# An antibody Fv against a non-specific lipid-transfer protein

## The starting interface

The starting design is an antibody Fv lying across the helices of a non-specific lipid-transfer protein from Papaveroideae. All structures and binding outcomes here are computed estimates, and none has been measured.

Target: MAAPPSCNTVLNDLSPCLSYLSDKDPINLSTSCCHGIKELDKVVLEKKDRVTVCECIKSVLPEIGTIDNSRVQILLTKCGTKHKFLPRISSNMNCTK

Starting design: VH: QVQLVQSGAEVKKPGASVKVSCKASGYTFTSFNMHWVRQAPGQGLEYMGWIDPENGNTNYAQKFQGRVTMTRDTSISTVYMEVRRLRSDDTAVYYCATELLTLSVWGQGTLVTVSS VL: DIVMTQSPSSLSASVGDRVTITCRASQNIRAYLHWYQHEPGKAPKLLIYAASGLKGGVTSRFSGSGSGTDFTLTISTLQPEDFATYYCLQNHSSIFTFGGGTKVDIK

Co-folded model of the target and the binder:
Amino acid sequence: MAAPPSCNTVLNDLSPCLSYLSDKDPINLSTSCCHGIKELDKVVLEKKDRVTVCECIKSVLPEIGTIDNSRVQILLTKCGTKHKFLPRISSNMNCTK
Amino acid sequence: QVQLVQSGAEVKKPGASVKVSCKASGYTFTSFNMHWVRQAPGQGLEYMGWIDPENGNTNYAQKFQGRVTMTRDTSISTVYMEVRRLRSDDTAVYYCATELLTLSVWGQGTLVTVSS
Amino acid sequence: DIVMTQSPSSLSASVGDRVTITCRASQNIRAYLHWYQHEPGKAPKLLIYAASGLKGGVTSRFSGSGSGTDFTLTISTLQPEDFATYYCLQNHSSIFTFGGGTKVDIK
């Protein structure tokens, strides 16, 4: 299997979703967001990949601002992904679990 | 707390080379690409290229191919950008920027003046 | 390279005005369009990422919209500190490109 995705790949794929996840503009899930989520779903296959995604998000959290965690869970379902690869997002999240 | 600190201003003659450093702190240096952007006087922002600090791979904008070299030293979390065979139109402020959330954190800029 | 056509190249407006700036990409870049504010002597500042996401700490007077090829930055109520040059940036391709910039002068 391939190495875990890079943080640049993770964050580029997720970035169109971040406005939906934030308090700032909560309403519409874009086609670009779901495209990015589906691309990321294809490469997140094992626990180590989910840990990588989590660590990448944690690294950029100060740049993003406030995240609505109820939308994080809804996002994966709305975009039709096979895996639950996004963690609950907070400033003190633990990526090893 | 993410910070990029660049080396100081340089004055060079045409034909010389310049090497600008960019020291990173406050994040995992090897996890994110480092980019270089310049602005000549009276001009807009001009993208130069990037380096992946984990493996040293680079990709340069076509205009700079063959004259620019980017390297890194992971032991001191530092990226270097070198421009060779300088011309007067290479006079610019050179910025490094890390790709945390697109180009979200920038160095303070380094003025390079090329004059005869 | 993906060409970013930014307009207008300059504009003058009064404090309190609503200002709009546009970028057009030479090909579909989905939402991979970002907006920067740049004052001479300072590093560029990210305002909007991925077409519409407001960067943390940026005033909500700034907003972004668009997808595909056509994108807009809006300043809802222009303030004296918004006097700067604004750039769009695409990172859809491995080599990023900036728009030509829009200088906003206060009347």
């Amino acid at each position: 299997m391939a190495a875990p995705p890079s943080c640049n790949t993770v964050l580029n794929d997720l970035s169109p979703c971040l406005s939906y996840l934030s308090d700032k503009d909560p309403i519409n899930l874009s086609t670009s967001c779901c495209h990015g989520i589906k691309e990321l779903d294809k490469v997140v296959l094992e626990k180590k990949d989910r840990v990588t995604v989590c660590e990448c998000i944690k690294s950029v959290l100060p740049e993003i601002g406030t995240i609505d965690n109820s939308r994080v869970q809804i996002l994966l379902t709305k975009c039709g992904t096979k895996h639950k690869f996004l963690p609950r997002i907070s400033s003190n999240m633990n990526c090893t679990k | 707390q993410v910070q990029l600190v660049q080396s100081g201003a340089e004055v060079k003659k045409p034909g010389a080379s310049v090497k600008v450093s960019c020291k990173a702190s406050g994040y995992t240096f090897t996890s994110f690409n480092m980019h270089w952007v310049r602005q000549a006087p009276g001009q807009g922002l001009e993208y130069m290229g990037w380096i992946d600090p984990e493996n040293g791979n680079t990709n340069y904008a076509q205009k700079f191919q063959g004259r620019v070299t980017m390297t890194r030293d992971t032991s001191i979390s530092t990226v270097y950008m070198e421009v060779r065979r300088l011309r007067s139109d290479d006079t610019a402020v050179y910025y490094c920027a890390t790709e945390l959330l697109t180009l979200s954190v920038w160095g303070q800029g380094t003025l390079v003046t090329v004059s005869s | 390279d993906i060409v970013m056509t930014q307009s207008p190249s300059s504009l003058s407006a009064s404090v309190g005005d609503r200002v709009t700036i546009t970028c057009r990409a030479s090909q579909n870049i989905r939402a991979y369009l970002h907006w920067y504010q740049h004052e001479p002597g300072k590093a560029p500042k990210l305002l909007i990422y991925a077409a519409s996401g407001l960067k943390g700490g940026v005033t909500s007077r700034f907003s972004g919209s668009g997808s595909g090829t056509d994108f807009t930055l809006t300043i809802s109520t222009l303030q004296p500190e918004d006097f700067a040059t604004y750039y769009c940036l695409q990172n859809h391709s491995s080599i990023f490109t900036f728009g030509g910039g829009t200088k906003v002068d206060i009347k």

Numbering is sequential along each chain. HC and LC mark the antibody's heavy and light chains; unmarked residues are the target's.

The heavy chain covers Cys7, Asn8, Leu11, Ser59 and Val60. The light chain runs along Ser15 to Ser19 and reaches Ser32 and His35. Both meet Asn12 and Glu63. Each variant is compared with the baseline, the best design so far.

## The light-chain loops and framework

LC Gly56 forms a backbone hydrogen bond with Glu63, and LC Asn91 hydrogen-bonds to Asn12. Is LC G56P with LC N91P beneficial, detrimental or neutral?

Result: Strongly detrimental in the prediction, with no reliable pose. Proline restricts the backbone and cannot donate a hydrogen bond, so either substitution could be responsible.

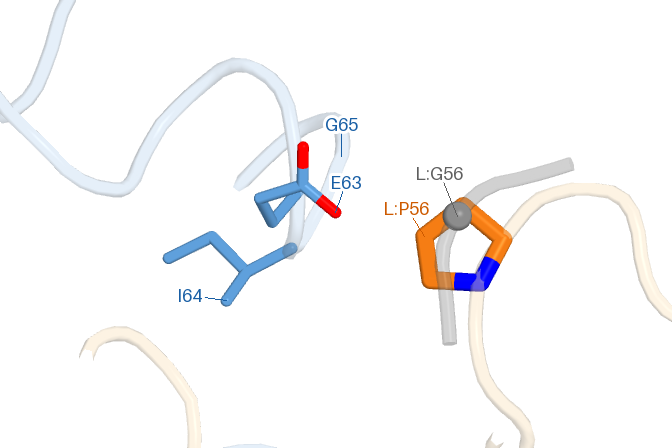
LC G56P beside Glu63, Ile64 and Gly65, with the old side chain gray, the new one orange and target residues blue. The close-ups each come from a single predicted structure, whose polar contacts are dashed; the description keeps to bonds found in a majority of the models.

LC Arg30 touches and hydrogen-bonds to His35, while LC Tyr49 rests against Leu18. Would dropping LC R30V with LC Y49F from the panel mean missing a better binder?

Result: No, predicted binding declines. LC Phe49 keeps Leu18, but LC Val30 touches Ser32 in place of His35. The lost hydrogen bond or the missing tyrosine hydroxyl may explain the decline.

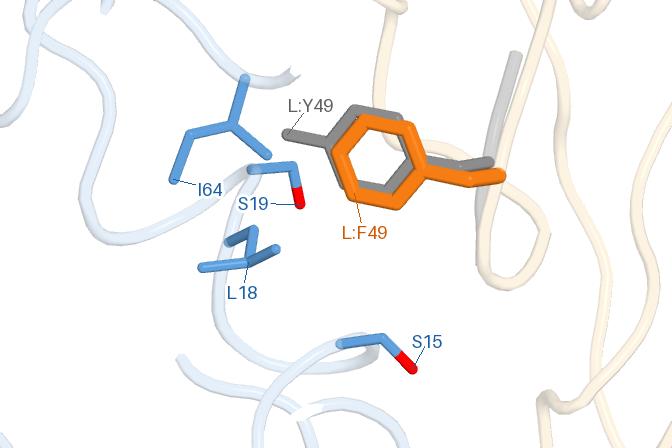
LC Y49F near Ser15, Leu18, Ser19 and Ile64.

## The heavy chain from Cys7 to Glu63

HC Leu100, in CDR-H3, lies against Val60. Does HC L100R strengthen binding?

Result: Yes, predicted binding strengthens, and this becomes the baseline. HC Arg100 keeps Val60, hydrogen-bonds to the Ser59 backbone and forms a salt bridge with Glu63, which loses its bridge to LC Lys55. HC Ser104 also gains a hydrogen bond to Glu63. Arginine probably suits the site because its stem covers a hydrophobic surface while its charged tip reaches polar partners.

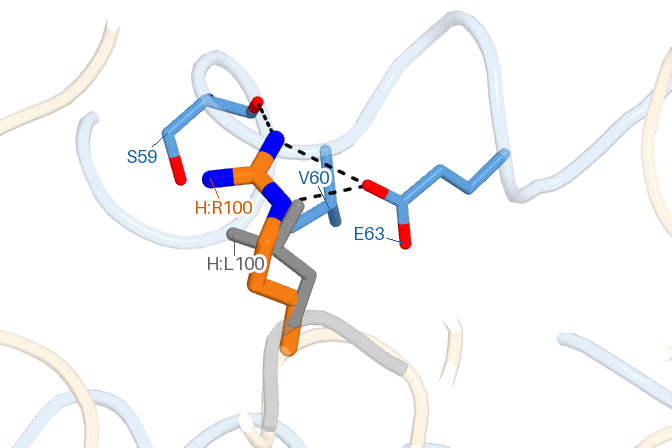
HC L100R with Ser59, Val60 and Glu63.

HC Ser31 touches Cys7, and HC Glu99 hydrogen-bonds to Asn8. Does HC S31E with HC E99W impair binding?

Result: Yes, severely, according to the model. HC Glu31 still touches Cys7, but HC Trp99 contacts Glu63, and both it and HC Asn33 lose hydrogen bonds to Asn8. Disruption of this polar network is a plausible cause, though neither substitution is tested alone.

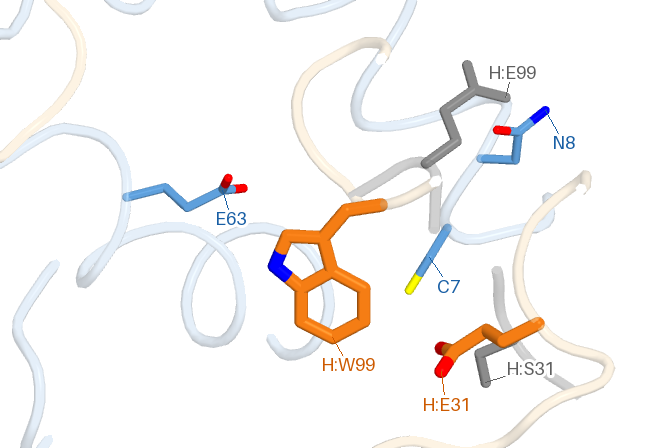
HC E99W and HC S31E with Cys7, Asn8 and Glu63.

## Around Leu18, Val60 and Glu63

In this baseline, the framework residue LC Tyr49 contacts Leu18, Ser19 and Ile64 and hydrogen-bonds to the Ile64 backbone. Which label fits LC Y49Q: beneficial, detrimental or neutral?

Result: Detrimental, with a large predicted loss and no dependable placement of the antibody. Glutamine can form hydrogen bonds, but probably cannot replace a broad ring against two hydrophobic side chains.

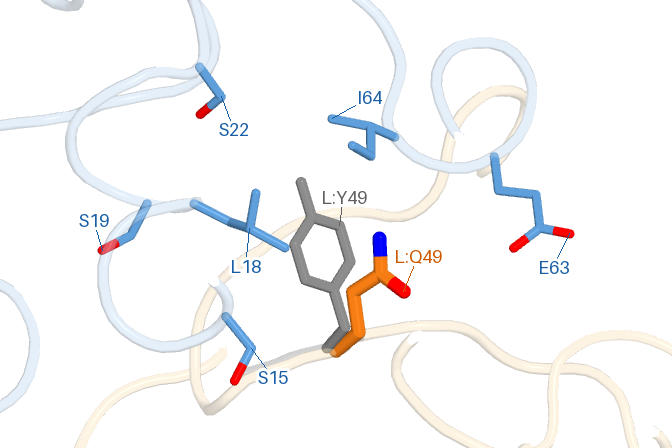
LC Y49Q near Leu18, Ser19, Glu63 and Ile64.

LC Lys55 now simply rests against Glu63. Would passing over LC K55Y mean missing a better binder?

Result: No, it is predicted to bind about the same, and the baseline stands. LC Tyr55 touches and hydrogen-bonds to Glu63. That gain may be offset as HC Leu101 loses Glu63 and LC Ser52 loses a hydrogen bond to Ser19.

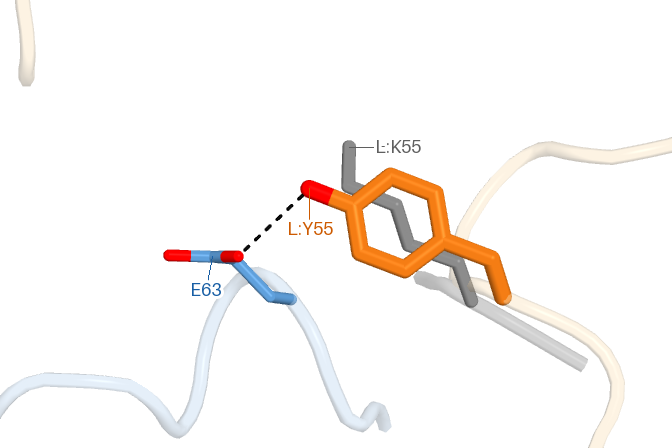
LC K55Y beside Glu63.

HC Leu101 sits against Glu63 and Ile64. Does HC L101K strengthen binding?

Result: No, predicted binding is far weaker, and the pose is uncertain. Although Glu63 offers an opposite charge, lysine may pay too much for shedding water beside Ile64 and Leu18.

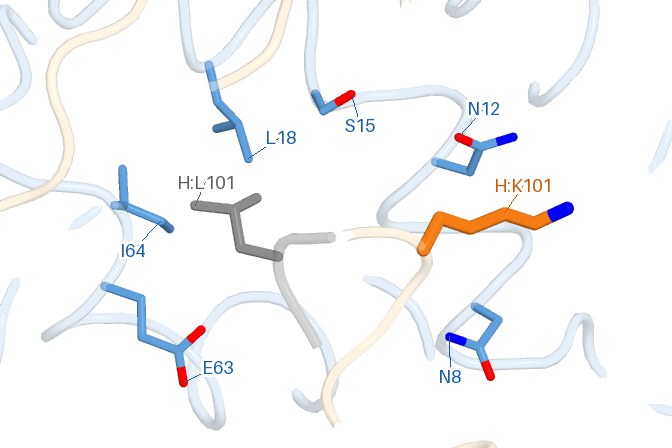
HC L101K laid onto the baseline's pose, near Ser15, Leu18, Glu63 and Ile64.

HC Phe32 contacts Cys7 and Val60, while HC Arg100 spans Ser59, Val60 and Glu63. Does HC F32W with HC R100Y impair binding?

Result: Yes, the predicted damage is large, and no trustworthy complex emerges. Tyrosine cannot form the salt bridge, and two bulky rings may crowd Val60. Their separate effects are unknown.

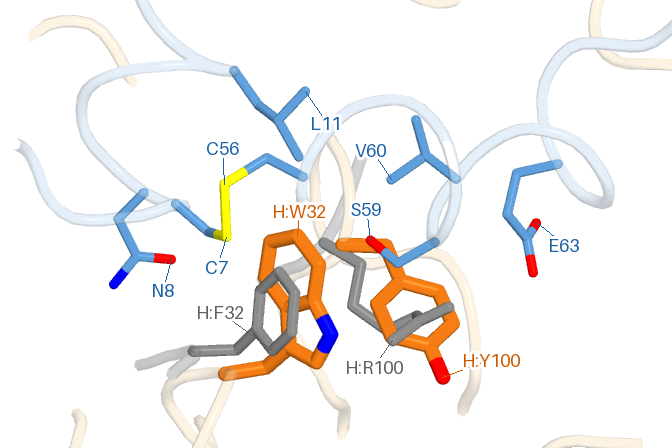
HC F32W and HC R100Y with Cys7, Leu11, Ser59, Val60 and Glu63.

HC Arg100 again starts with its Ser59 hydrogen bond, Val60 contact and Glu63 salt bridge. Is HC R100T beneficial, detrimental or neutral?

Result: Heavily detrimental to predicted binding. HC Thr100 hydrogen-bonds to Glu63 but loses Ser59 and Val60. A short, neutral side chain apparently cannot replace arginine's reach and charge.

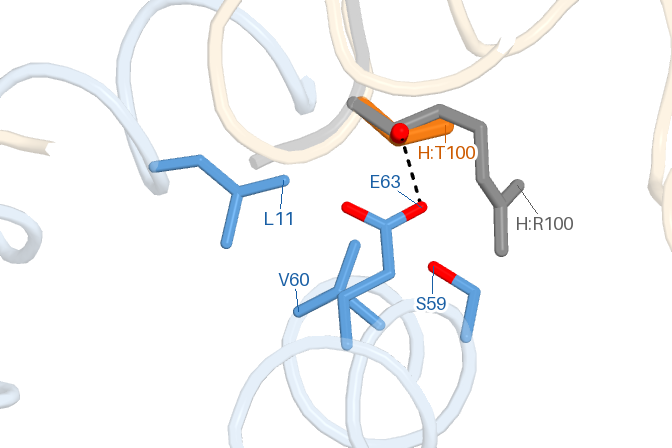
HC R100T with Leu11, Ser59, Val60 and Glu63.

LC Gly53 hydrogen-bonds to Ser19 through its backbone. Would leaving out LC G53R cost us a better binder?

Result: No, predicted binding falls sharply, and the model finds no convincing pose. Glycine lets this loop approach the helix closely, probably leaving little room for arginine.

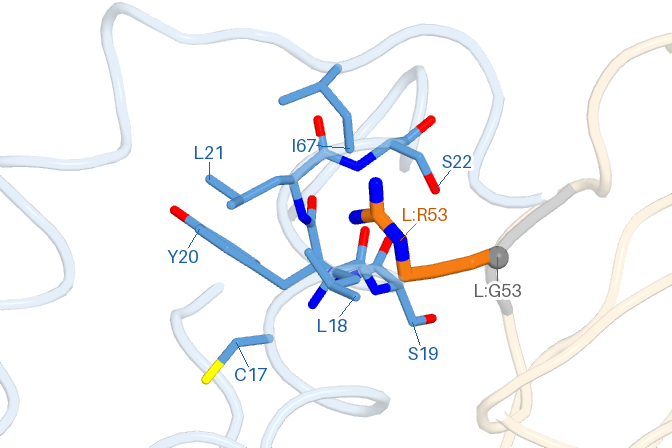
LC G53R laid onto the baseline's pose, near Leu18, Ser19, Tyr20 and Ser22.

## The CDR-H1 and CDR-L1 contacts

HC Phe32 covers Cys7 and Val60. LC Ala31 touches Pro16 and hydrogen-bonds to Ser32 through its backbone. Does HC F32L with LC A31P strengthen binding?

Result: No, it is predicted to weaken greatly. HC Leu32 only grazes Cys7 and Asn8. LC Pro31 touches Pro16 and Ser32 but lacks the hydrogen bond. Either loss could contribute.

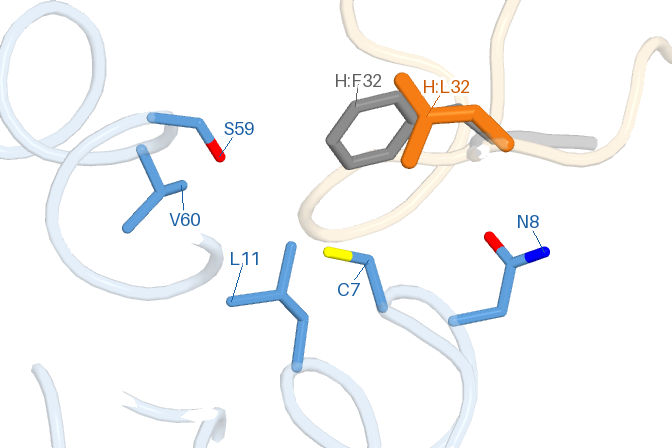
HC F32L with Cys7, Asn8, Leu11, Ser59 and Val60.

Consider HC Phe32, against Cys7 and Val60, on its own. Does HC F32L impair binding?

Result: Yes, the predicted loss is again large, this time without a reliable pose. This substitution is therefore enough to do the damage. Hydrophobicity alone seems insufficient, and the site probably needs the ring's size and flat shape.

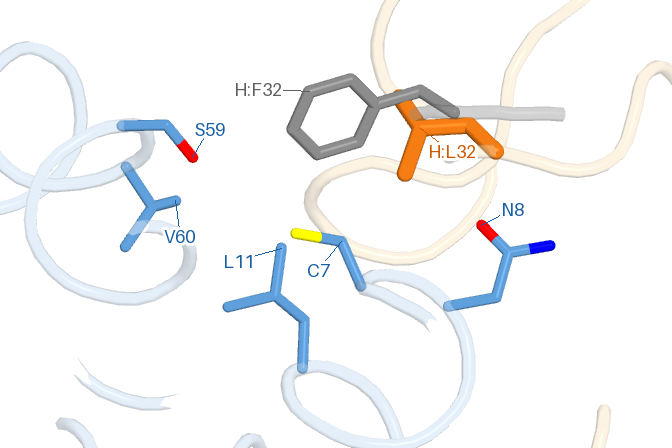
HC F32L alone, near Cys7, Leu11 and Val60.

HC Ser31 touches Cys7, and LC Lys55 touches Glu63. How should HC S31R with LC K55Y be labelled: beneficial, detrimental or neutral?

Result: Neutral in the prediction, so neither is carried forward. HC Arg31 keeps Cys7, and LC Tyr55 again hydrogen-bonds to Glu63. Since LC K55Y alone is also neutral, HC position 31 seems to accept a long side chain without benefiting.

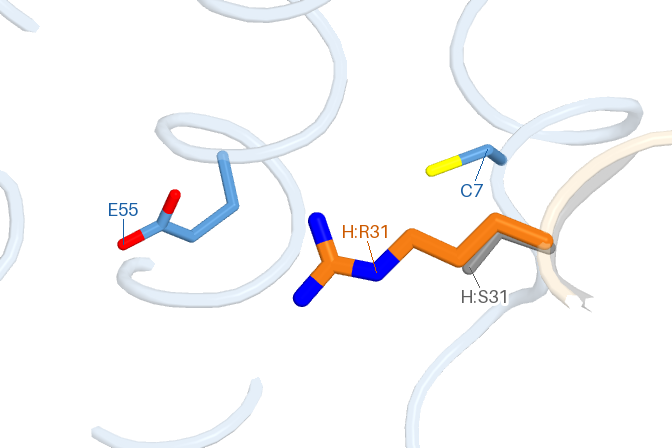
HC S31R near Cys7 and Glu55.

## The light chain along Pro16, Ser19 and Glu63

LC Tyr49 bridges Leu18, Ser19 and Ile64. Would discarding LC Y49G mean missing a better binder?

Result: No, predicted binding drops steeply. LC Gly49 makes no lasting target contact, and HC Glu99 loses a hydrogen bond to Asn8. As with glutamine, the likely problem is the missing ring.

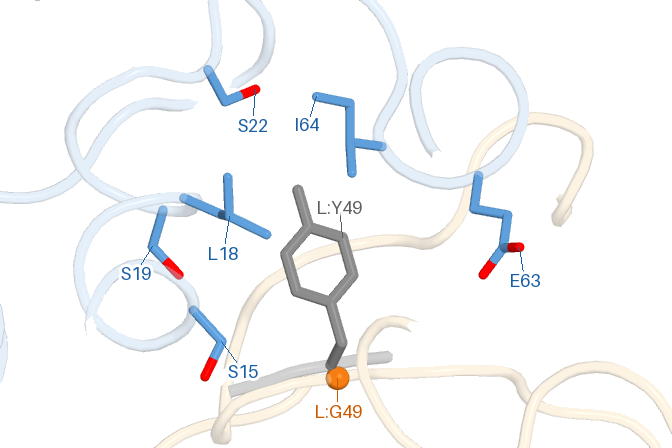
LC Y49G near Leu18, Ser19, Glu63 and Ile64.

LC Ser52 hydrogen-bonds to Ser19 through both backbone and side chain, and LC Lys55 rests on Glu63. Does LC S52D with LC K55Y strengthen binding?

Result: Yes, predicted binding improves, and both enter the baseline. LC Asp52 hydrogen-bonds to Ser19, and LC Tyr55 to Glu63. A carboxylate is a good acceptor for a serine hydroxyl. Because LC K55Y alone is neutral, the aspartate probably matters, although it may need the tyrosine alongside it.

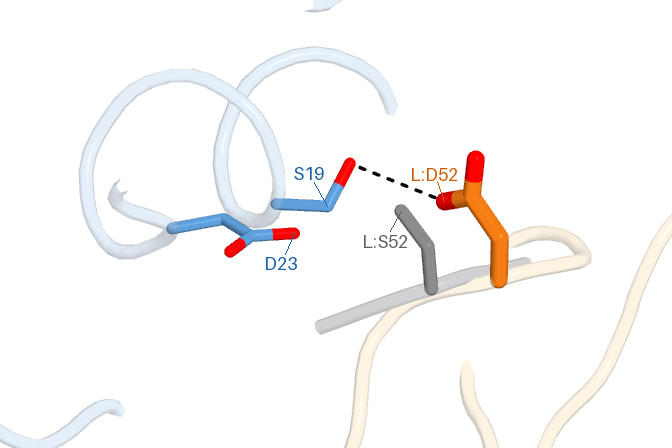
LC S52D near Ser19 and Asp23.

LC Gly56 meets Glu63 through a hydrogen bond between their backbones. Does LC G56E impair binding?

Result: No, it improves predicted binding and joins the baseline. LC Glu56 gives up that bond but lies against Glu63 and Gly65. HC Phe32 gains contact with Leu11, and LC Asp52 with Ile27. Added contact surface probably helps more than charge, since Glu63 is also negative.

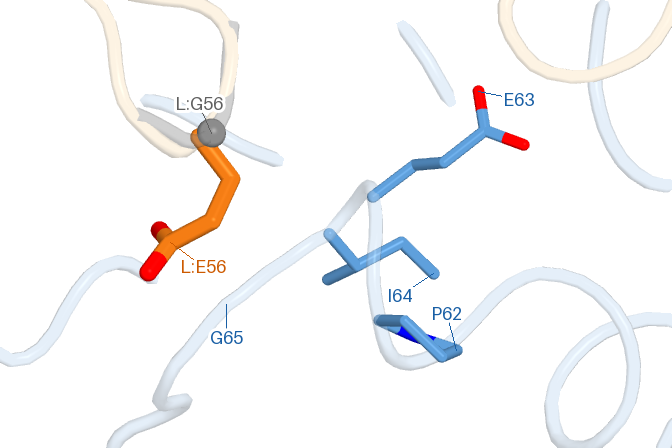
LC G56E with Pro62, Glu63, Ile64 and Gly65.

LC Glu56 now rests against Glu63 and Gly65. Is LC E56S beneficial, detrimental or neutral?

Result: Neutral for predicted binding, so glutamate stays. LC Ser56 touches Glu63, restores the backbone bond and hydrogen-bonds to the Pro62 backbone. These bonds may compensate for its smaller size, and a negative charge appears unnecessary.

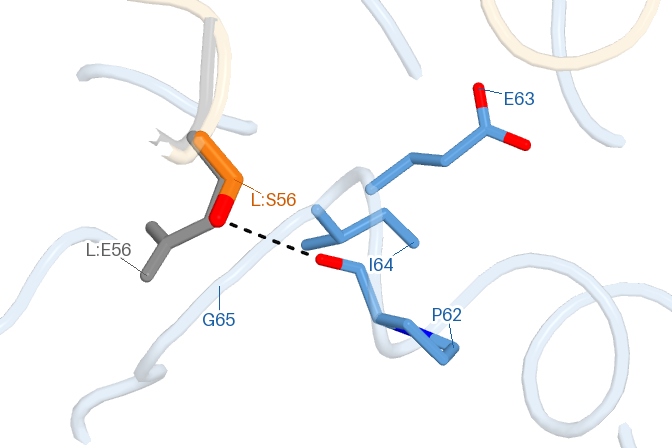
LC E56S with Pro62, Glu63, Ile64 and Gly65.

LC Ala31 sits against Pro16. Would dropping LC A31E mean missing a better binder?

Result: No, predicted binding declines. LC Glu31 hydrogen-bonds to Ser30 and touches Ser32, but leaves Pro16. The new polar contact apparently does not repay the loss of a snug nonpolar one.

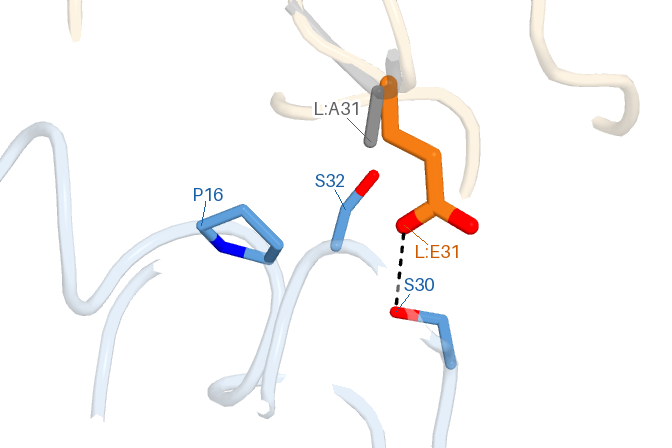
LC A31E with Pro16, Ser30 and Ser32.

## What the target wants

The best design carries HC L100R with LC S52D, K55Y and G56E. Its predicted binding is far better than the starting design's, and its interface is modelled with confidence.

Final design: VH: QVQLVQSGAEVKKPGASVKVSCKASGYTFTSFNMHWVRQAPGQGLEYMGWIDPENGNTNYAQKFQGRVTMTRDTSISTVYMEVRRLRSDDTAVYYCATERLTLSVWGQGTLVTVSS VL: DIVMTQSPSSLSASVGDRVTITCRASQNIRAYLHWYQHEPGKAPKLLIYAADGLYEGVTSRFSGSGSGTDFTLTISTLQPEDFATYYCLQNHSSIFTFGGGTKVDIK

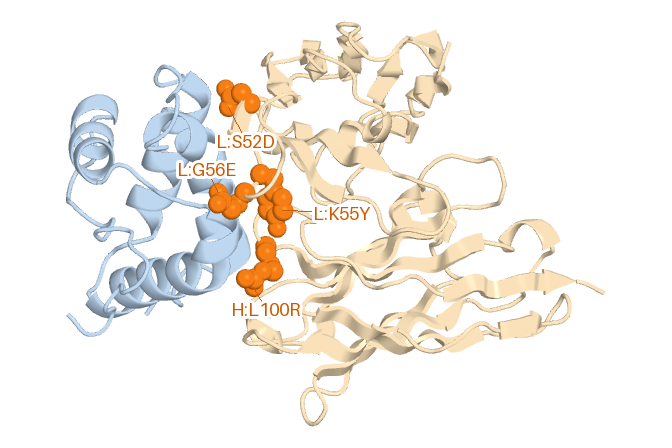
The whole final complex, with the target pale blue, the binder pale orange and side chains that differ from the start as orange spheres.

The predictions favor a hydrophobic core: phenylalanine at HC 32 over Cys7, Leu11 and Val60, leucine at HC 101, and tyrosine at LC 49 against Leu18. At HC 100 they favor arginine, which links Ser59, Val60 and Glu63.

Around that core, they favor LC Asp52 at Ser19, together with LC Tyr55 at Glu63, and glutamate or serine at LC 56. Small residues suit LC 31 and LC 53. HC Glu99, LC Asn91 and LC Arg30 supply hydrogen bonds to Asn8, Asn12 and His35 and seem worth keeping, though each is changed only in combination.

The predictions argue against removing the rings at HC 32 and LC 49, shortening HC Arg100, placing long charged side chains at HC 101, LC 53 or LC 31, and introducing prolines together at LC 56 and LC 91.